# Mutations in a minibinder against GD24865

The target is GD24865, from Neoptera.

Target sequence: MPYGHTGVEMLLDRGNKHTYIQCIHQKLYHLTQGDYEEFASIVVAARAAFQITPEGNAQFKDWLQSIKRSKSCKKELWSQINAALQSNSK

Starting binder sequence: SDDDDDADDDADEMALMKMVYYLIFMVFEVIFGGSKGHEEVIKEIKRLIKIVKKKLKKNPNSRLLRRILRVARILLRIIQKVLKKRQQ

This is the structural model for those sequences.
């Protein structure tokens, strides 16, 4: 099974296997401070989804780094993401 | 009690994993993307939970199914909490 992804993602093109989650990244620009808690909750859900597979921890770390590197990821947003991830570390 | 599989319960575990990624995106689109399909997304999450619970009765030690169930429950909590806030 190549790379641990599914037949649906292969039909959508391997280069787009994270298209659904990549759209989250593109919407960072539109977040306001009132949205930060909700966005952090989605990051926790994404971590849990990546962790379904053995390679998922590395994939989540890469995805999370892409969010951190975004100019739209303000210090306050990053702080709430980390707090949510620590609260849900199980 | 016996959880006899319906035809709809024959989805393999890989198909359920695909559904999880799809549902994360759909929840995101309801919350941030202006999508108005929240009732359908909630219905799909609840259906996934029901399917996974039935499969867990037959294979209680499956780490994969337990992890899928965890994600589905997280997604349900997120979307329901957001919708409750928006009704206020």

All structures and binding changes below are computed, with a model rating each predicted interface, and none is measured.

## M17T + F25Y + V71A

M17T + F25Y + V71A improves predicted binding over the starting binder and becomes the working design. In binder helix 1, Thr17 keeps methionine's contact with target Ile52 but gives up Thr53, while Tyr25 stays against target Cys23 and trades Tyr20 for Leu11. In helix 3, the smaller Ala71 retains target Ala48 and releases Ala49.

Binder Ile24, Ile68 and Ile74 gain contacts with target Ala49, Ile52 and Val44, respectively. Smaller side chains may let the helices settle closer, but no single mutation can be credited.

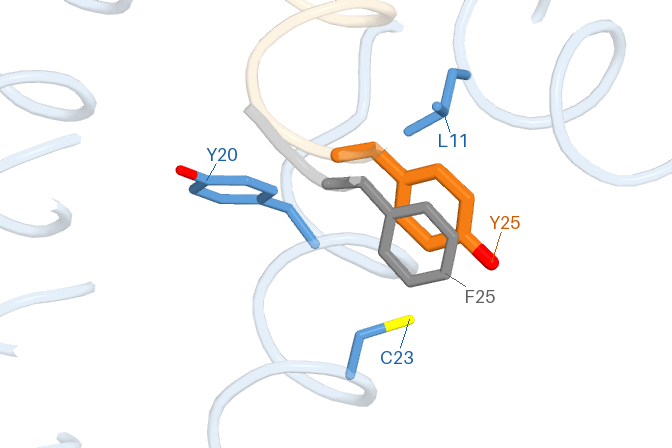
F25Y beside target Leu11, Tyr20 and Cys23, with the old side chain gray, the new one orange and target residues blue. Throughout, dashed lines are the polar contacts of just the one model drawn; the text counts only contacts that most of the models share.

## Y21F

Y21F ranks higher and is carried into the working design. Binder Tyr21, in helix 1, touches target Asn16 and Ala49. Phenylalanine keeps Ala49 and exchanges the polar asparagine for Ile21 and Phe50. Removing the hydroxyl probably lets the ring enter a hydrophobic site without burying a polar group.

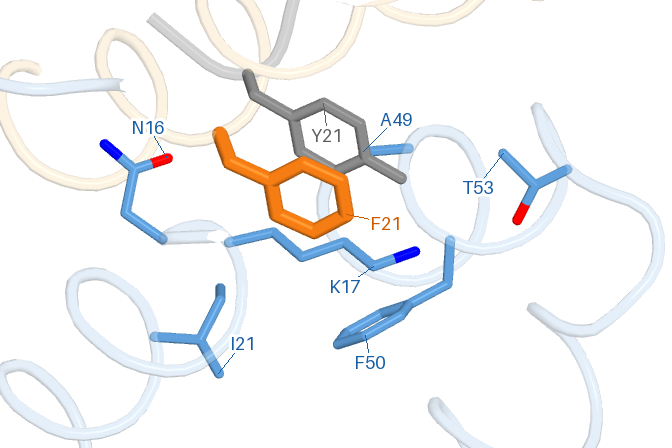
Y21F among target Asn16, Lys17, Ile21, Ala49, Phe50 and Thr53.

## Y25E

Y25E reduces predicted binding and is dropped. In the working design, binder Tyr25 lies against target Tyr20 and Cys23 and hydrogen-bonds to Lys27. Glutamate keeps only Tyr20 and forms no salt bridge with the lysine, suggesting that a broad ring suits this surface better than a negative charge.

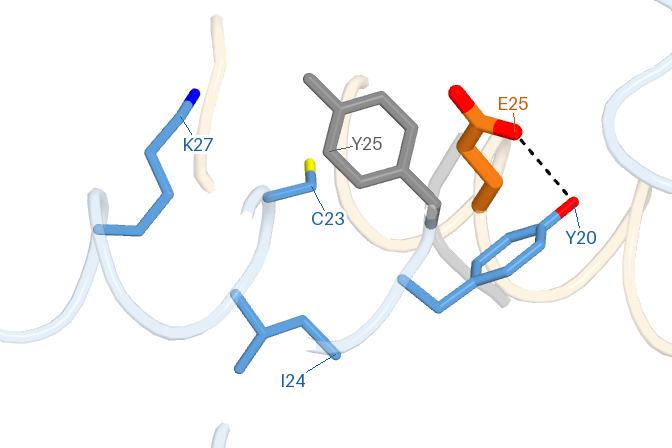
Y25E with target Tyr20, Cys23, Ile24 and Lys27.

## A7T

A7T leaves predicted binding essentially unchanged, and Ala7 stays. This binder loop position makes no persistent target contact as either alanine or threonine, consistent with its indifference to the added hydroxyl.

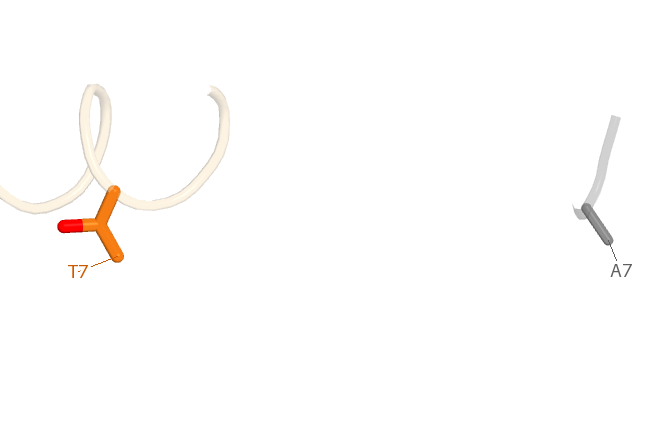
A7T, with the old binder overlaid on the new pose and no target residue near enough to draw.

## A71K

A71K is predicted to be severely damaging and is discarded. Binder Ala71 rests on target Ala48. Lysine keeps that contact, reaches Ile52 and hydrogen-bonds to Gln51, but the binder moves: its Thr17 leaves target Ile52, and its Val20 and Phe21 leave Ala49. A long, charged side chain probably cannot fit where the helices approach so closely, and the new hydrogen bond does not compensate.

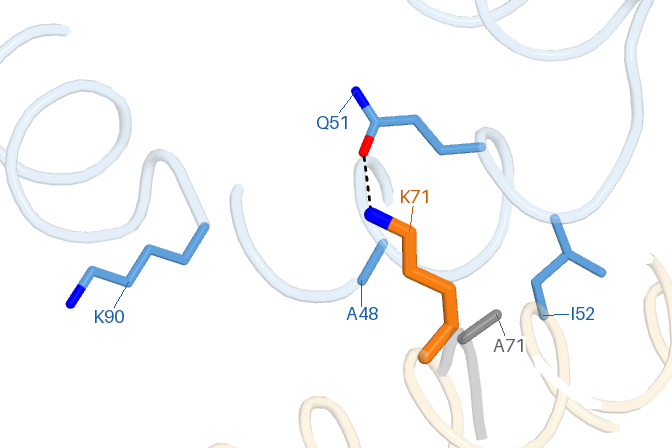
A71K near target Ala48, Gln51, Ile52 and Lys90, with the old binder overlaid on the new pose.

## K18L + V20Y + R70L

K18L + V20Y + R70L ranks far lower, so the working design stands. In binder helix 1, Leu18 replaces lysine's glancing contacts with nonpolar ones to target Met10 and Leu11. Val20 sits against target Ala49 and Ile52, whereas tyrosine loses Ile52 and hydrogen-bonds to the Ala45 backbone. In helix 3, Leu70 loses arginine's faint contact with target Ala48 and Gln51.

Crowding by the large tyrosine is a plausible cause, although its effect is not isolated.

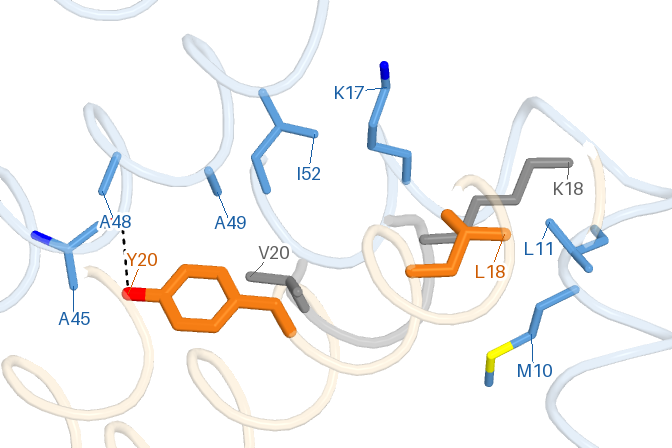
K18L + V20Y with target Met10, Leu11, Lys17, Ala45, Ala48, Ala49 and Ile52.

## R86K

R86K is predicted to be tolerated, without a gain, and is not adopted. Binder Arg86, in helix 3, forms a salt bridge with target Glu38, while lysine has no lasting contact. This peripheral pair appears to contribute little, as is common for solvent-exposed charges.

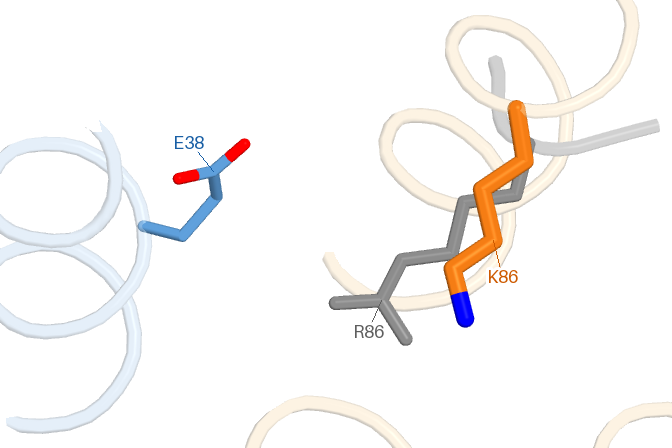
R86K beside target Glu38.

## I24K

I24K is expected to hurt binding badly and is rejected. Binder Ile24, in helix 1, rests on target Ala45. Lysine instead runs past Ala49 and Phe50 to hydrogen-bond with Gln59. The binder repositions, pulling its Val20 and Phe21 off target Ala49 and its Thr17 off Ile52. The likely problem is a charge in the nonpolar center of the interface, which finds a polar partner only in a rearranged complex.

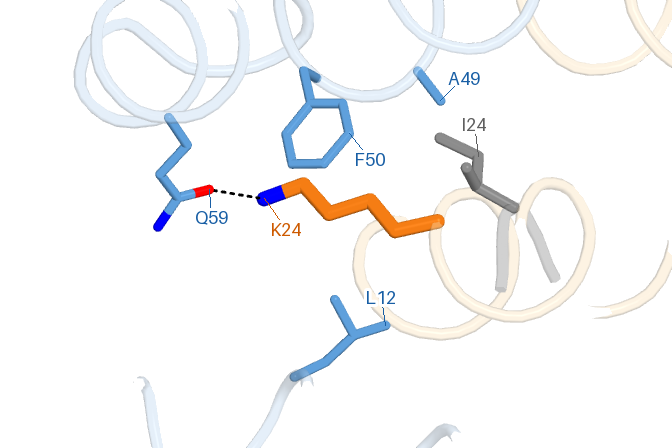
I24K with target Leu12, Ala49, Phe50 and Gln59, the old binder overlaid on the new pose.

## V20T + R70S + A71L

V20T + R70S + A71L is far inferior by the score and is set aside. Binder Thr20 keeps target Ile52 but loses Ala49, and Ser70 makes no stable contact. Leu71 spreads from target Ala48 onto Ala45 and Ala49, while binder Ile24 loses Ala45.

Leucine may wedge the helices apart, in line with A71K, or the hydroxyl at position 20 may be unwelcome. New salt bridges from binder Lys81 and Lys85 to target Glu37 and Glu38 do not rescue the variant.

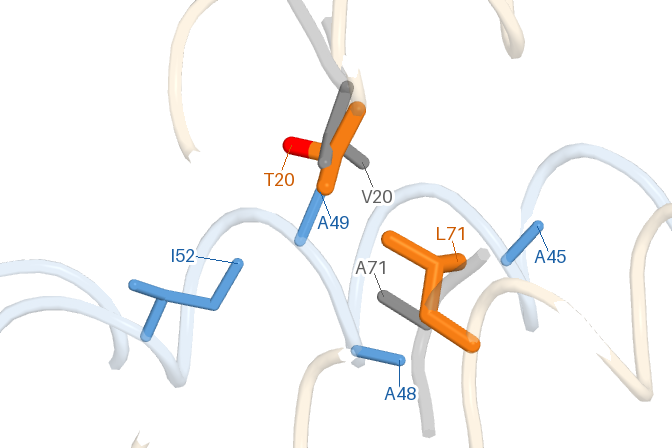
A71L + V20T against target Ala45, Ala48, Ala49 and Ile52.

## F21Y + Y22W + R67H

Predicted binding falls sharply with F21Y + Y22W + R67H, and none is kept. With its hydroxyl restored, binder residue 21 leaves target Ile21 and Phe50 for Asn16, Lys17 and Tyr20, retaining Ala49. Its neighbor Trp22 loses tyrosine's contact with target Tyr20. In helix 3, His67 still touches target Ile52 but lacks arginine's hydrogen bond to the Gln51 backbone.

The binder also changes position. Reversing the favorable Y21F probably explains part of the loss.

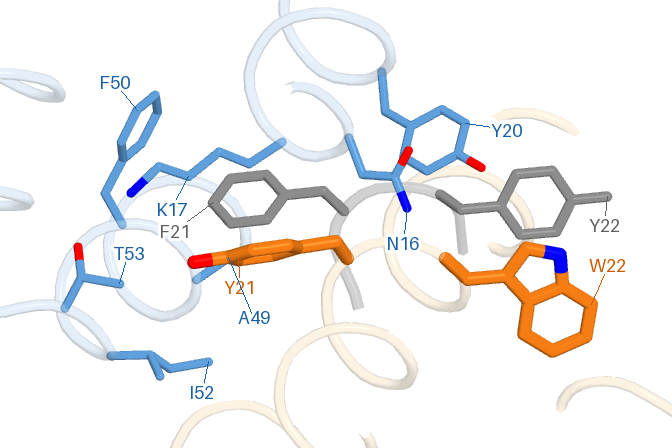
F21Y + Y22W with target Asn16, Lys17, Tyr20, Ala49, Phe50, Ile52 and Thr53.

## A7F + F21L + F32K

A7F + F21L + F32K strongly reduces predicted binding and is not retained. Binder residue 7 remains out of contact, and Leu21 keeps target Ala49 but loses Ile21 and Phe50. Binder Phe32, in helix 1, covers target Leu31, Asp35, Glu38, Phe39 and Ile42. Lysine abandons this patch and lies beside the like-charged target Lys27.

The binding arrangement changes, probably because aromatic anchors at both ends of the helix's contact face are removed together.

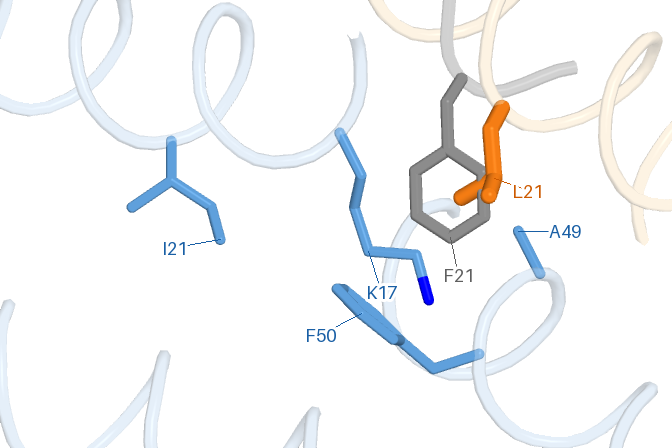
F21L with target Lys17, Ile21, Ala49 and Phe50.

## F21Y + I31P + R67N

F21Y + I31P + R67N ranks much lower, leaving the working design as it is. The binder is displaced, and its Tyr21 meets target Leu12 instead of the hydrophobic site at Phe50. Binder Pro31 gives up isoleucine's contact with target Glu38 and only grazes Lys27. Binder Asn67 keeps target Ile52 but not the Gln51 hydrogen bond.

Proline lacks a backbone amide hydrogen and may distort helix 1, adding to the likely cost of tyrosine at 21.

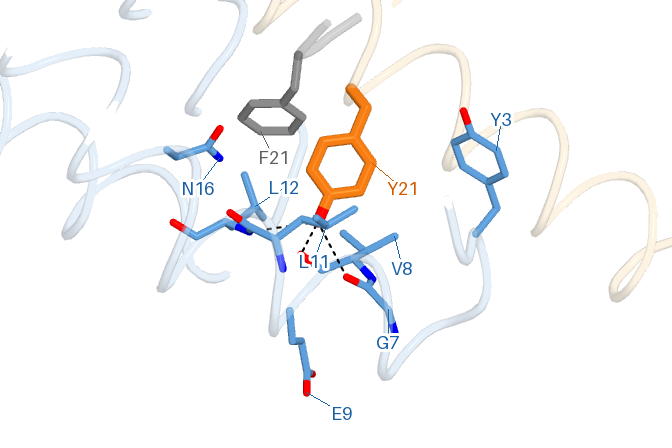
F21Y near target Tyr3, Val8, Leu11, Leu12 and Asn16, with the old binder overlaid on the new pose.

## F28A

F28A is predicted to be advantageous and joins the working design. Binder Phe28, in helix 1, presses against target Ile24, Lys27, Phe39 and Ile42, whereas alanine scarcely reaches this surface. Its neighbors make new contacts: binder Ile24 with target Ile24, binder Val27 with target Ile42, and binder Phe32 with target Lys27 in place of Ile42.

The ring may have been holding helix 1 away from the target. A side chain with many contacts can still be too large for its site.

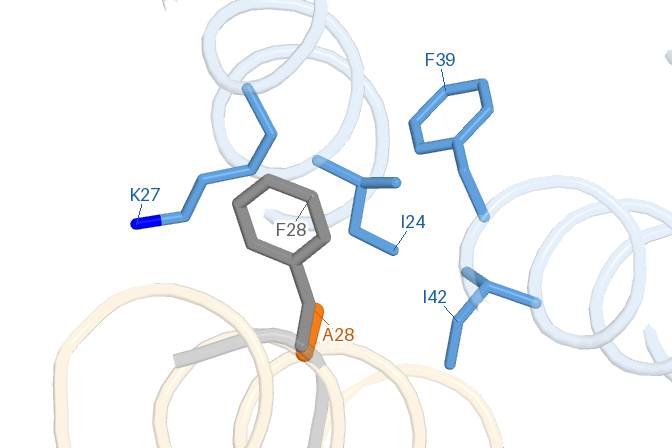
F28A facing target Ile24, Lys27, Phe39 and Ile42.

## E29K + R67Y + I74L

E29K + R67Y + I74L is expected to hurt considerably and is discarded. The charge reversal at binder position 29, in helix 1, removes a salt bridge with target Lys27. In helix 3, Tyr67 lies against target Gln51 and Ile52 without the backbone hydrogen bond, and Leu74 adds target Val44 to Ala45.

Helix 3 gains contacts, but binder Ile24, Tyr25 and Val27 lose target Ala45, Ile24 and Ile42, respectively. This loosening of helix 1 may matter more, although the mutations cannot be separated.

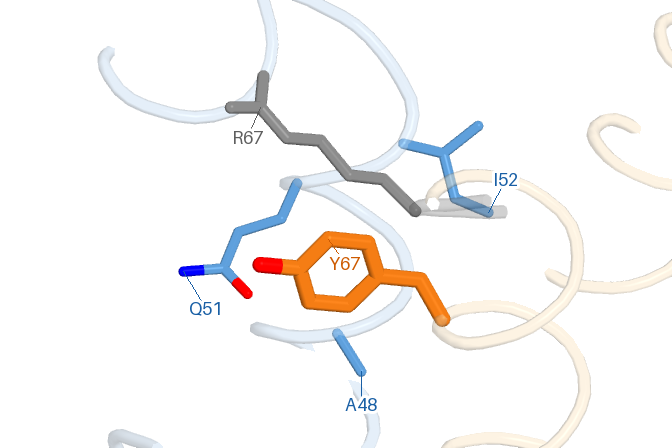
R67Y beside target Ala48, Gln51 and Ile52.

## V20E

With V20E, predicted binding is greatly reduced, and Val20 stays. Binder Glu20 keeps target Ile52 and gains a salt bridge with Lys17 and a hydrogen bond to Thr53, but leaves Ala49. The binder slides, and its Phe21 loses target Tyr20 and Ile21. The polar gains seem to come at the expense of the hydrophobic fit. A compact nonpolar residue is probably preferred here, consistent with the variants containing Tyr20 or Thr20 in the binder.

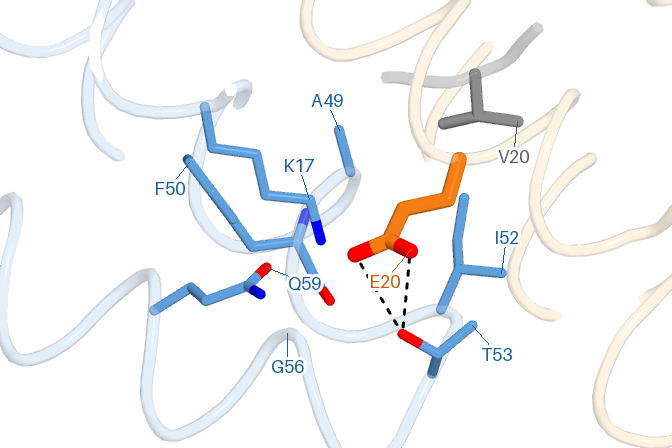
V20E with target Lys17, Ala49, Phe50, Ile52 and Thr53, the old binder overlaid on the new pose.

## F21M

F21M is inferior by the score and is not taken forward. Binder Phe21 now touches target Lys17, Tyr20, Ile21, Ala49 and Phe50, and methionine loses Lys17 and Ala49. Hydrophobicity alone appears insufficient: a flat, rigid ring probably fills the site better than a flexible chain.

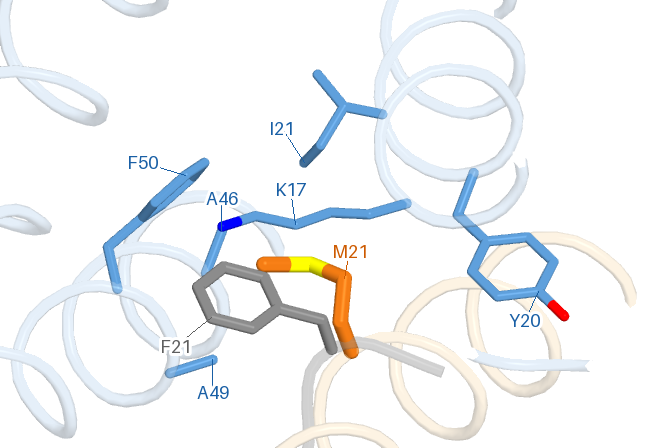
F21M among target Lys17, Tyr20, Ile21, Ala46, Ala49 and Phe50.

## Y22F

Y22F ranks about level with the working design, which keeps Tyr22. Both rings at this binder position contact target Leu12 and Tyr20, and phenylalanine adds Val8, so the hydroxyl seems dispensable. Binder Arg67 also loses its hydrogen bond to target Gln51, suggesting that this bond alone does not explain the poor ranking of variants mutated at 67.

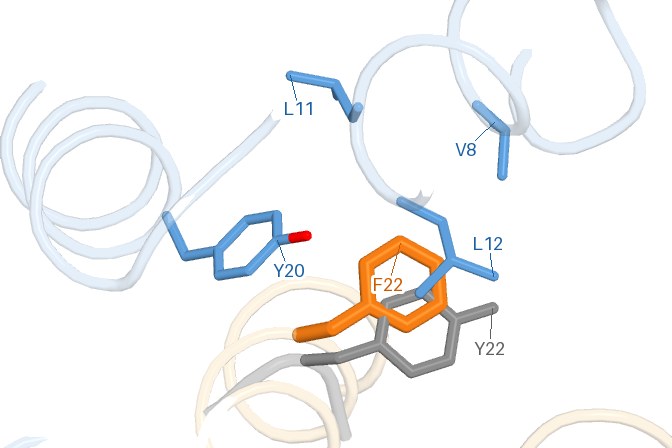
Y22F with target Val8, Leu11, Leu12 and Tyr20.

## I24T + E29R + K85Q

I24T + E29R + K85Q is predicted to be highly damaging and is rejected. Binder Thr24 trades target Ile24 and Ala45 for Tyr20. Binder Arg29 loses the salt bridge to target Lys27, and Gln85, in helix 3, loses the one to Glu37 and only brushes Glu38. Added polarity at the center and the lost charge pairs could each contribute.

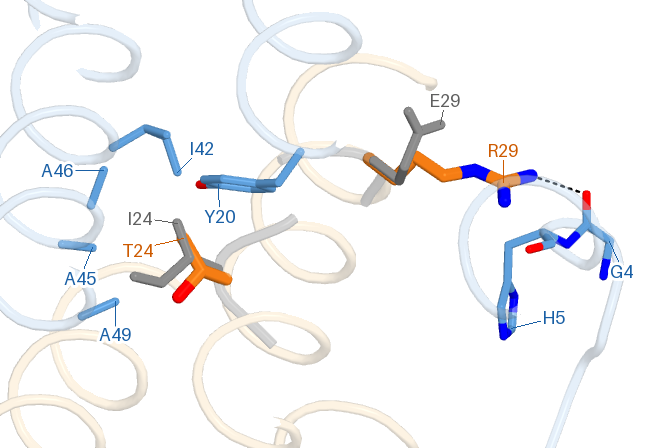
I24T + E29R with target Gly4, His5, Tyr20, Ile42, Ala45, Ala46 and Ala49.

## Final design

The best design carries M17T + Y21F + F25Y + F28A + V71A. It ranks far higher than the starting binder, and its interface is predicted with confidence.

Final binder sequence: SDDDDDADDDADEMALTKMVFYLIYMVAEVIFGGSKGHEEVIKEIKRLIKIVKKKLKKNPNSRLLRRILRAARILLRIIQKVLKKRQQ

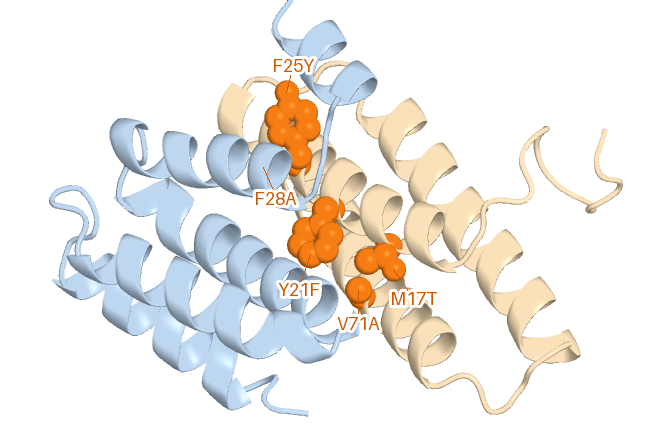
The whole final complex, with the target pale blue, the binder pale orange and side chains that differ from the start as orange spheres.

## What the target wants from a binder

The predictions favor a close, largely nonpolar fit led by binder helix 1. Position 21 does best as phenylalanine, against target Ile21, Ala49 and Phe50. Position 25 prefers an aromatic ring to glutamate beside target Tyr20 and Cys23, and position 22 accepts tyrosine or phenylalanine. Binder Phe32, on target Leu31 and Phe39, appears worth keeping, though it was never changed alone.

Between these rings, the predictions favor modest size: binder Val20 and Ile24 against target Ala49 and Ala45, and alanine at 28. Helix 3 likewise seems best with Ala71 opposite target Ala48. At the rim, binder Glu29 pairs with target Lys27, and binder Lys81 and Lys85 with target Glu37, but their individual value is untested.

The changes to avoid are charges at binder positions 20, 24, 25 and 71, a hydroxyl on the ring at 21, and bulk at 28 and probably at 20 and 71. New hydrogen bonds or salt bridges are not expected to repay a disturbed hydrophobic core.